# Reshaping a minibinder for a mannitol transporter's EIIA domain

The target is the EIIA type-2 domain of the PTS system mannitol-specific EIICBA component from Buchnera aphidicola subsp. Acyrthosiphon pisum.

Target sequence: FQLNEENIILNQYASNKEEAINIVGKHLVKQGYVKFDYIDSMLEREKMASTWLGESIALPHGTIEAKDSVLKTGIIFCQFPKGVRFGEDVDDIAYLVIGIAAKNNEHIMVVSNITNALDKKDTIQRLSHTTSIKEALSLLTME

Starting binder, 85 residues: SIALKKLEELVDELKEYAKTQSPHVRRFVKFLEDEVKAGTGDLDFYQTMLENAQDIIDIFGLQNHPKIKKKFDEYKKAVKILAAS

Modelled complex:
């Protein structure tokens, strides 16, 4: 899949992870990746086990049962500069919340592409603070 | 169940492998671990996790890692037995 500027949402605020998941999920709907009921599946998946990956990153996505609500594969990259707690510890703060929709069990390839892009020096720190959609897109697509 | 036990053993081997690997690999293995924790325990879940584990092995080139290959083959066998019941 390709990323463009419409997949990148900067400078969002949420008081809790459920609010952050709603923000990201609504953008997944708006871009035509999922049906509306996918948002509830994302919330349900988060209850089963947090999608906190560590190091500022959370990857909210739907349950396996919601596969028919996925219309096409894509992501929404959403920045929360003030952070959102996603993990069990008070310090498990996500500044980068990346919503995932994947068809045909493509989740593994999507997650691999995300984790590889974030594995570059200072990329997570820069993405957490940037005010430039073009800079964020450049960091996510290669340097 | 036997399938869950074998899946957890495979994830444990992947976690051990990831300890000496890049943050990319560690994050990826953590993603898989959390998918297992969120699992429903039905056949569709175990078949999905088998496909995911195969994809991880292919992406990281682990086809010849002796401990991971052993645990993957044991998990695959457990899923086949479950599917036949």
């Amino acid at each position: 899949f390709q990323l463009n500027e419409e997949n990148i949402i900067l400078n969002q605020y949420a008081s809790n992870k459920e609010e952050a998941i709603n923000i990201v999920g609504k953008h997944l709907v708006k871009q035509g990746y999922v049906k509306f009921d996918y948002i509830d599946s994302m919330l349900e998946r988060e209850k089963m086990a947090s999608t906190w990956l560590g190091e500022s990153i959370a990857l909210p996505h739907g349950t396996i049962e919601a596969k028919d609500s996925v219309l096409k594969t894509g992501i929404i990259f959403c920045q929360f500069p003030k952070g959102v707690r996603f993990g069990e510890d008070v310090d498990d703060i996500a500044y980068l919340v990346i919503g995932i929709a994947a068809k045909n069990n493509e989740h593994i390839m999507v997650v691999s592409n995300i984790t590889n892009a974030l594995d570059k020096k200072d990329t997570i720190q820069r993405l957490s603070h940037t005010t430039s959609i073009k800079e964020a897109l450049s960091l996510l697509t290669m340097e | 169940s036997i399938a869950l036990k074998k899946l957890e053993e495979l994830v444990d081997e992947l976690k051990e492998y990831a300890k000496t690997q890049s943050p990319h690999v560690r994050r990826f293995v953590k993603f898989l671990e959390d998918e297992v924790k969120a699992g429903t325990g039905d056949l569709d879940f175990y078949q999905t996790m088998l496909e995911n584990a195969q994809d991880i092995i292919d992406i990281f080139g682990l086809q010849n890692h002796p401990k991971i290959k052993k645990k993957f083959d044991e998990y695959k066998k457990a899923v086949k037995i479950l599917a036949a019941s």

The site includes the target's helical residues Arg45 and Met48, loop residues such as Trp52, His61 and Ile64, and a helix carrying Ile108, Ser112 and Thr115. The binder meets it with helices 2 and 3.

All structures and binding outcomes here are computed, not measured. Each mutant is made from and compared with the incumbent, the best design so far.

## K37L, F45L and D55M

Does predicted binding go down after K37L, F45L and D55M? Yes, it goes down, so the starting design stays. Binder positions 37 and 45 only graze the target before and after. On helix 3, Met55 keeps the aspartate's contact with target Ile108 and adds Met109. These contacts don't explain the loss, and no single change can be blamed.

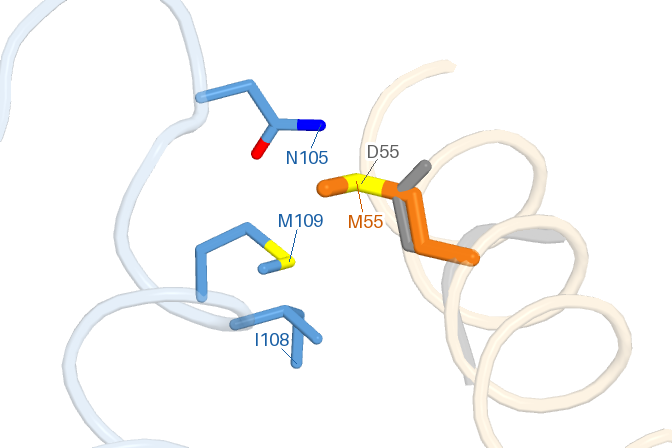
D55M near target Asn105, Ile108 and Met109, with the old side chain gray, the new one orange and target residues blue. These views use one predicted model apiece and draw its polar contacts as dashes; the description keeps to bonds found in a majority of the models.

## E35Q and E51T

E35Q with E51T: keep or toss? Toss; predicted binding is far worse. In the incumbent, helix 2's Glu35 forms a salt bridge with target Arg45 and a hydrogen bond with His61, while helix 3's Glu51 hydrogen-bonds to target Asn105. The mutant cannot be placed reliably on the target, so its contacts are unknown. Losing either glutamate could matter.

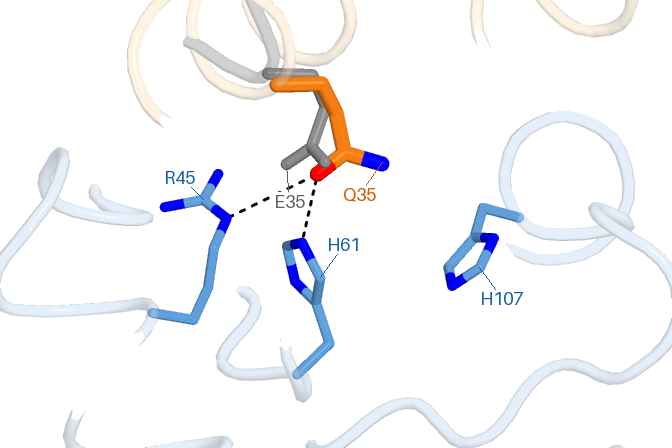
E35Q with target Arg45, His61 and His107.

## P23L, D42T and D44L

Are P23L, D42T and D44L together harmful to binding? No, they are predicted to help, and this mutant becomes the incumbent.

On helix 3, Leu44 packs against target Ile64, which the aspartate only brushed. In the binder's loop, Thr42 removes a negative charge near target Glu65. On helix 2, Leu23 touches target Asp119 more lightly than proline did. Better hydrophobic packing and less repulsion are plausible causes, though neither is isolated.

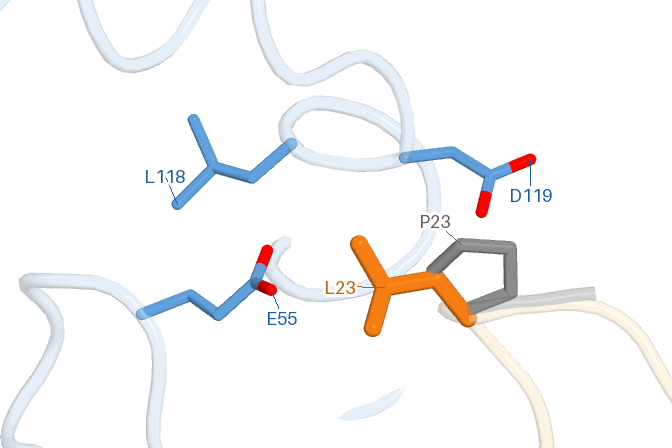
P23L beside target Glu55, Leu118 and Asp119.

## R27D and T48H

Is the R27D, T48H mutant a tighter or looser binder than the incumbent? Much looser, by prediction. Helix 2's Arg27 had a salt bridge with target Glu55 and hydrogen bonds to the backbone of Gly54, Glu55 and Leu118. Asp27 loses these and rests against target Leu53 and Thr115, probably an awkward place for an acid with Glu55 nearby. Binder His48 keeps threonine's contact with target Ile64 but may share the blame.

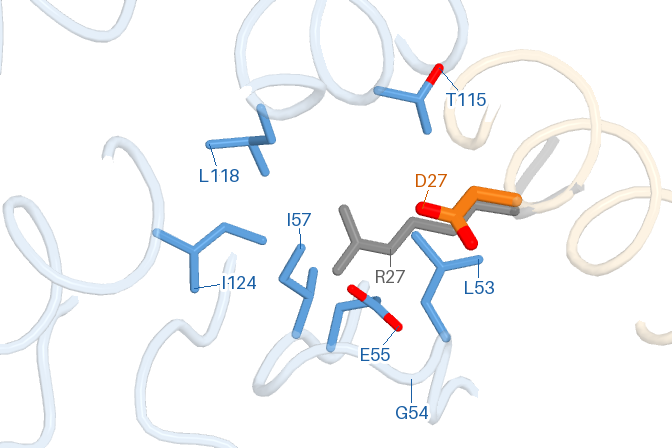
R27D among target Leu53, Glu55, Thr115 and Leu118.

## D34N

Up, down or flat: where does D34N send predicted binding? Up, and the change is carried forward. Helix 2's Asp34 hardly engaged the target. Asn34 hydrogen-bonds to the backbone of target Ser50 and Trp52, and through its own backbone to Arg45. An amide can donate hydrogen bonds where a carboxylate cannot, which likely suits this loop.

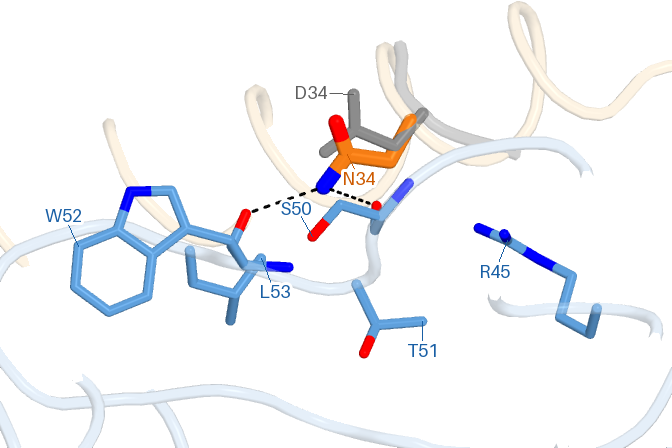
D34N with target Arg45, Ser50 and Trp52.

## A38F

Does binding fall with A38F? Yes, it is predicted to fall steeply. Helix 2's Ala38 sits against target Arg45 and Met48. Phenylalanine keeps both and reaches Thr63, but binder Thr48 loses its contact with target Ile64. The ring may be too bulky here, shifting the neighboring interface.

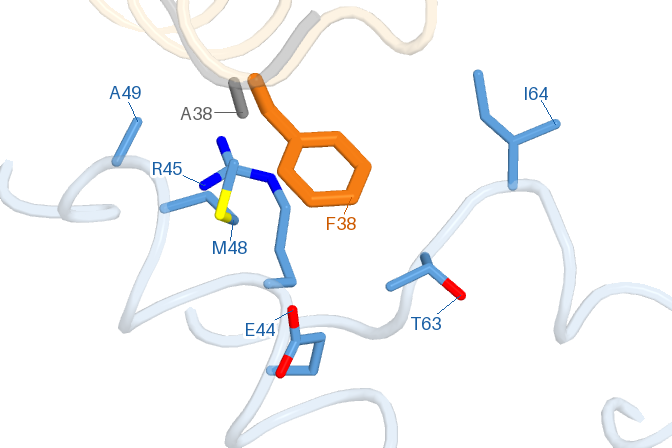
A38F against target Arg45, Met48 and Thr63.

## E35W

Is E35W one to keep or toss? Toss, since modelled binding worsens. Binder Trp35 lies against target Ile64 and His107 but gives up the salt bridge to Arg45 and the hydrogen bond to His61. The added packing apparently cannot repay those polar interactions.

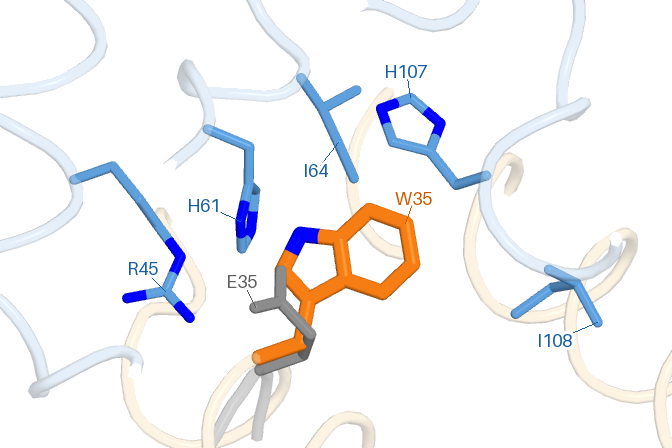
E35W with target Arg45, His61, Ile64 and His107.

## R27L and K80E

Do R27L and K80E hurt binding? No, the pair is a computed gain, and both join the incumbent. Binder Leu27 gives up arginine's hydrogen bonds to the target backbone and nestles against target Leu53, Glu55 and Thr115, suggesting that nonpolar packing is enough here. Position 80, on helix 4, has no lasting target contact either way, though its charge reversal could contribute.

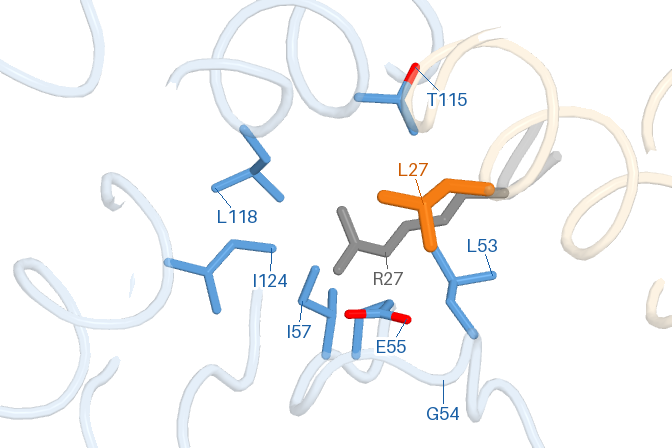
R27L among target Leu53, Glu55, Ile57 and Thr115.

## H24Y

Does H24Y bind more tightly or more loosely? Neither; predicted affinity roughly matches the incumbent's, so His24 stays. Both rings on helix 2 cover target Ser112, Thr115, Asn116 and Asp119. Tyrosine trades hydrogen bonds with Thr115 and the Asn116 backbone for one with Ser112, seemingly an even exchange.

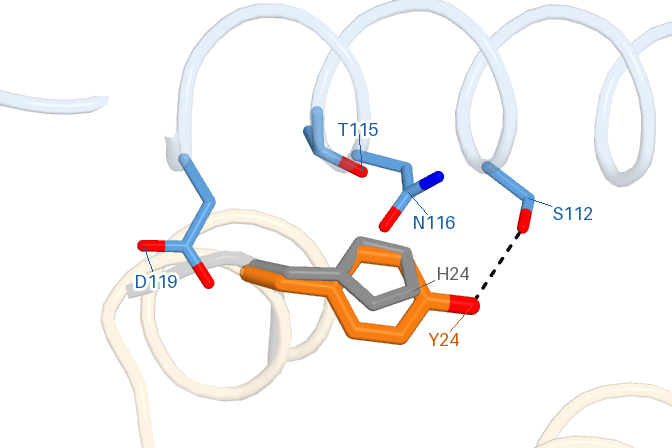
H24Y with target Ser112, Thr115, Asn116 and Asp119.

## L27M and E35Q

Is predicted binding up, down or flat with L27M and E35Q? Probably down, and the incumbent stands. Binder Met27 keeps target Thr115 but leaves Leu53 and Glu55 for Leu118. Binder Gln35 hydrogen-bonds to target Arg45 and His61 but, being neutral, forms no salt bridge. That missing charge is a reasonable suspect, although methionine may also matter.

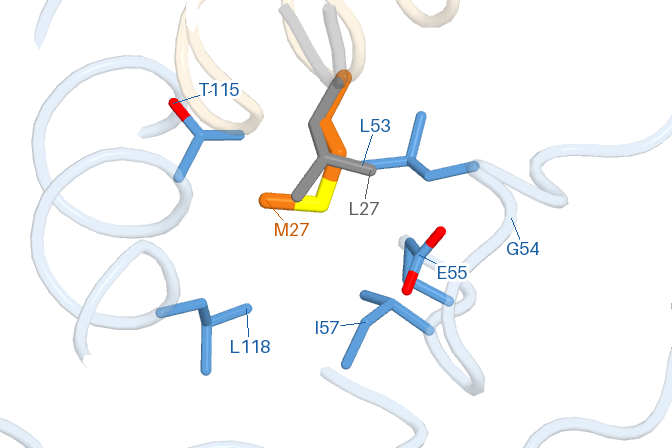
L27M near target Leu53, Glu55, Thr115 and Leu118.

## E35H

Does binding drop after E35H? Yes, it is expected to drop. Binder His35 touches target Ile64 and loses glutamate's links to Arg45 and His61. As with tryptophan, a ring seems a poor substitute for a negative charge facing arginine.

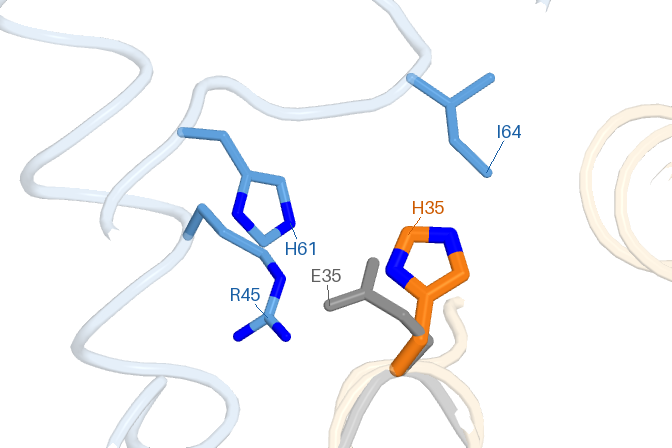
E35H beside target Arg45, His61 and Ile64.

## N34W

Keep or toss N34W? Toss; computed binding weakens. Binder Trp34 leans on target Ser50 and Thr51 and still hydrogen-bonds to the Trp52 backbone, but the bonds to Ser50 and Arg45 disappear. This loop appears to prefer a compact polar partner to a broad ring.

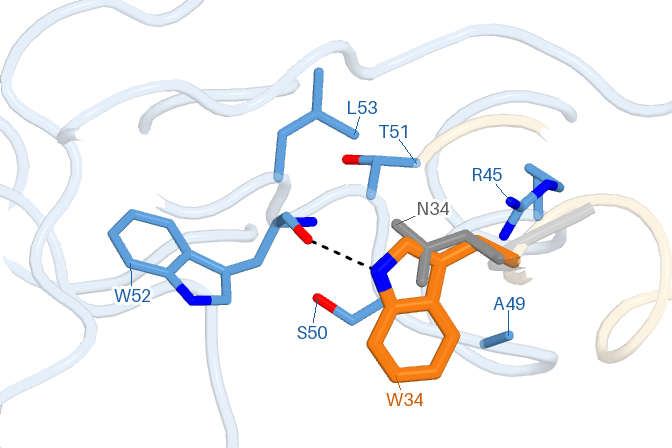
N34W with target Arg45, Ser50, Thr51 and Trp52.

## N34H

Is N34H detrimental? Yes, predicted binding suffers. Binder His34 also keeps the bond to target Trp52's backbone while losing those to Ser50 and Arg45. Histidine can donate hydrogen bonds too, so asparagine's advantage probably involves shape as well.

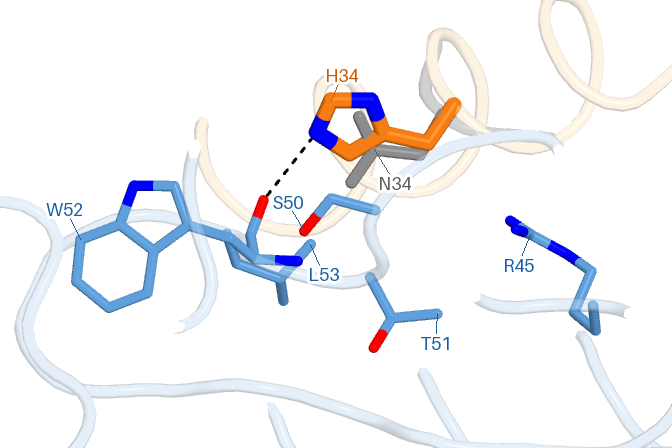
N34H near target Arg45, Ser50 and Trp52.

## H24T, L27G and K77E

Tighter or looser with H24T, L27G and K77E? Looser in the prediction, so none is kept. Binder Gly27 has no side chain and only skims target Leu53 and Thr115. Binder Thr24 hydrogen-bonds to target Asn116 and Asp119 but covers less of the site than histidine. Helix 4's position 77 makes no stable target contact. Lost packing is a likely cause, but the changes cannot be separated.

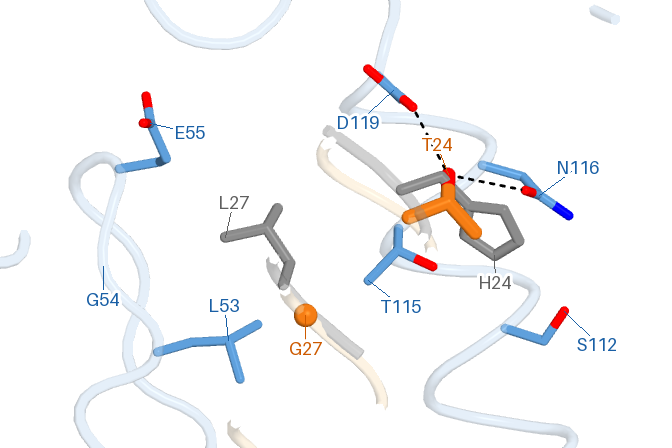
H24T and L27G with target Leu53, Thr115, Asn116 and Diagnostic Asp119.

## F28V

Does F28V move binding up, down or nowhere? Up, by a large predicted margin, making it the incumbent. Helix 2's Phe28 contacted target Ile108, Val111 and Ser112, whereas valine keeps only Ser112. Nearby, binder His24 switches hydrogen bonds from target Thr115 and Asn116 to Ser112, and binder Phe31 gains target His107. The smaller side chain may let the two helices settle together more comfortably.

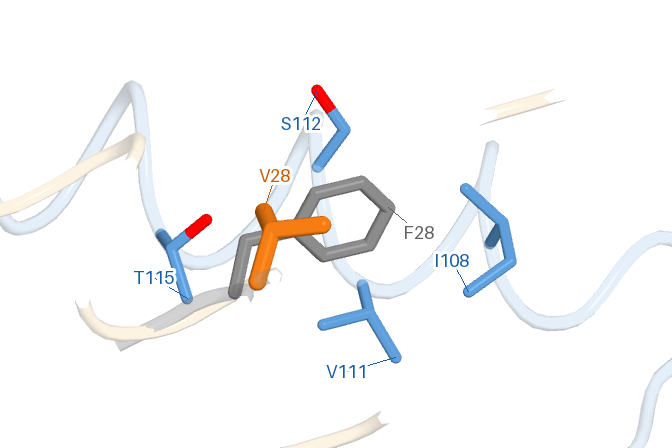
F28V against target Ile108, Val111, Ser112 and Thr115.

## The resulting design

The best design overall carries P23L, R27L, F28V, D34N, D42T, D44L and K80E. It is predicted to bind far better than the start, with a confidently modelled interface.

Final sequence: SIALKKLEELVDELKEYAKTQSLHVRLVVKFLENEVKAGTGTLLFYQTMLENAQDIIDIFGLQNHPKIKKKFDEYKKAVEILAAS

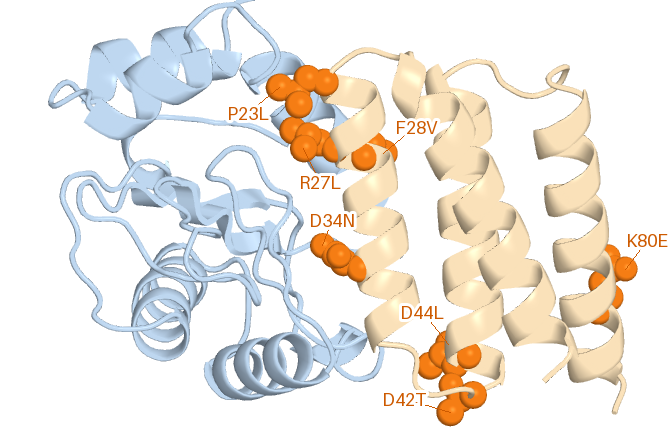
The final complex, with the target pale blue, the binder pale orange and side chains that differ from the start as orange spheres.

## What this target wants

The predictions favor an interface led by binder helix 2. Its polar anchors are Glu35, paired with target Arg45 and His61, and Asn34, bonded to the target loop's backbone at Trp52. Small side chains do best at binder positions 28 and 38: valine and alanine. Leucine suits position 27, against target Leu53 and Thr115, while histidine or tyrosine serves at 24. Binder Phe31, never varied, lies against target His61, His107, Ile108 and Val111.

Helix 3 covers target Ile64 and Ile108. A hydrophobic residue at binder position 44 and a neutral one at loop position 42 are favored, though only tested together with Leu23.

The predictions argue against replacing Glu35, putting rings at 34, or placing phenylalanine at 28 or 38. Aspartate and glycine at 27 also look best avoided, on evidence from combined changes.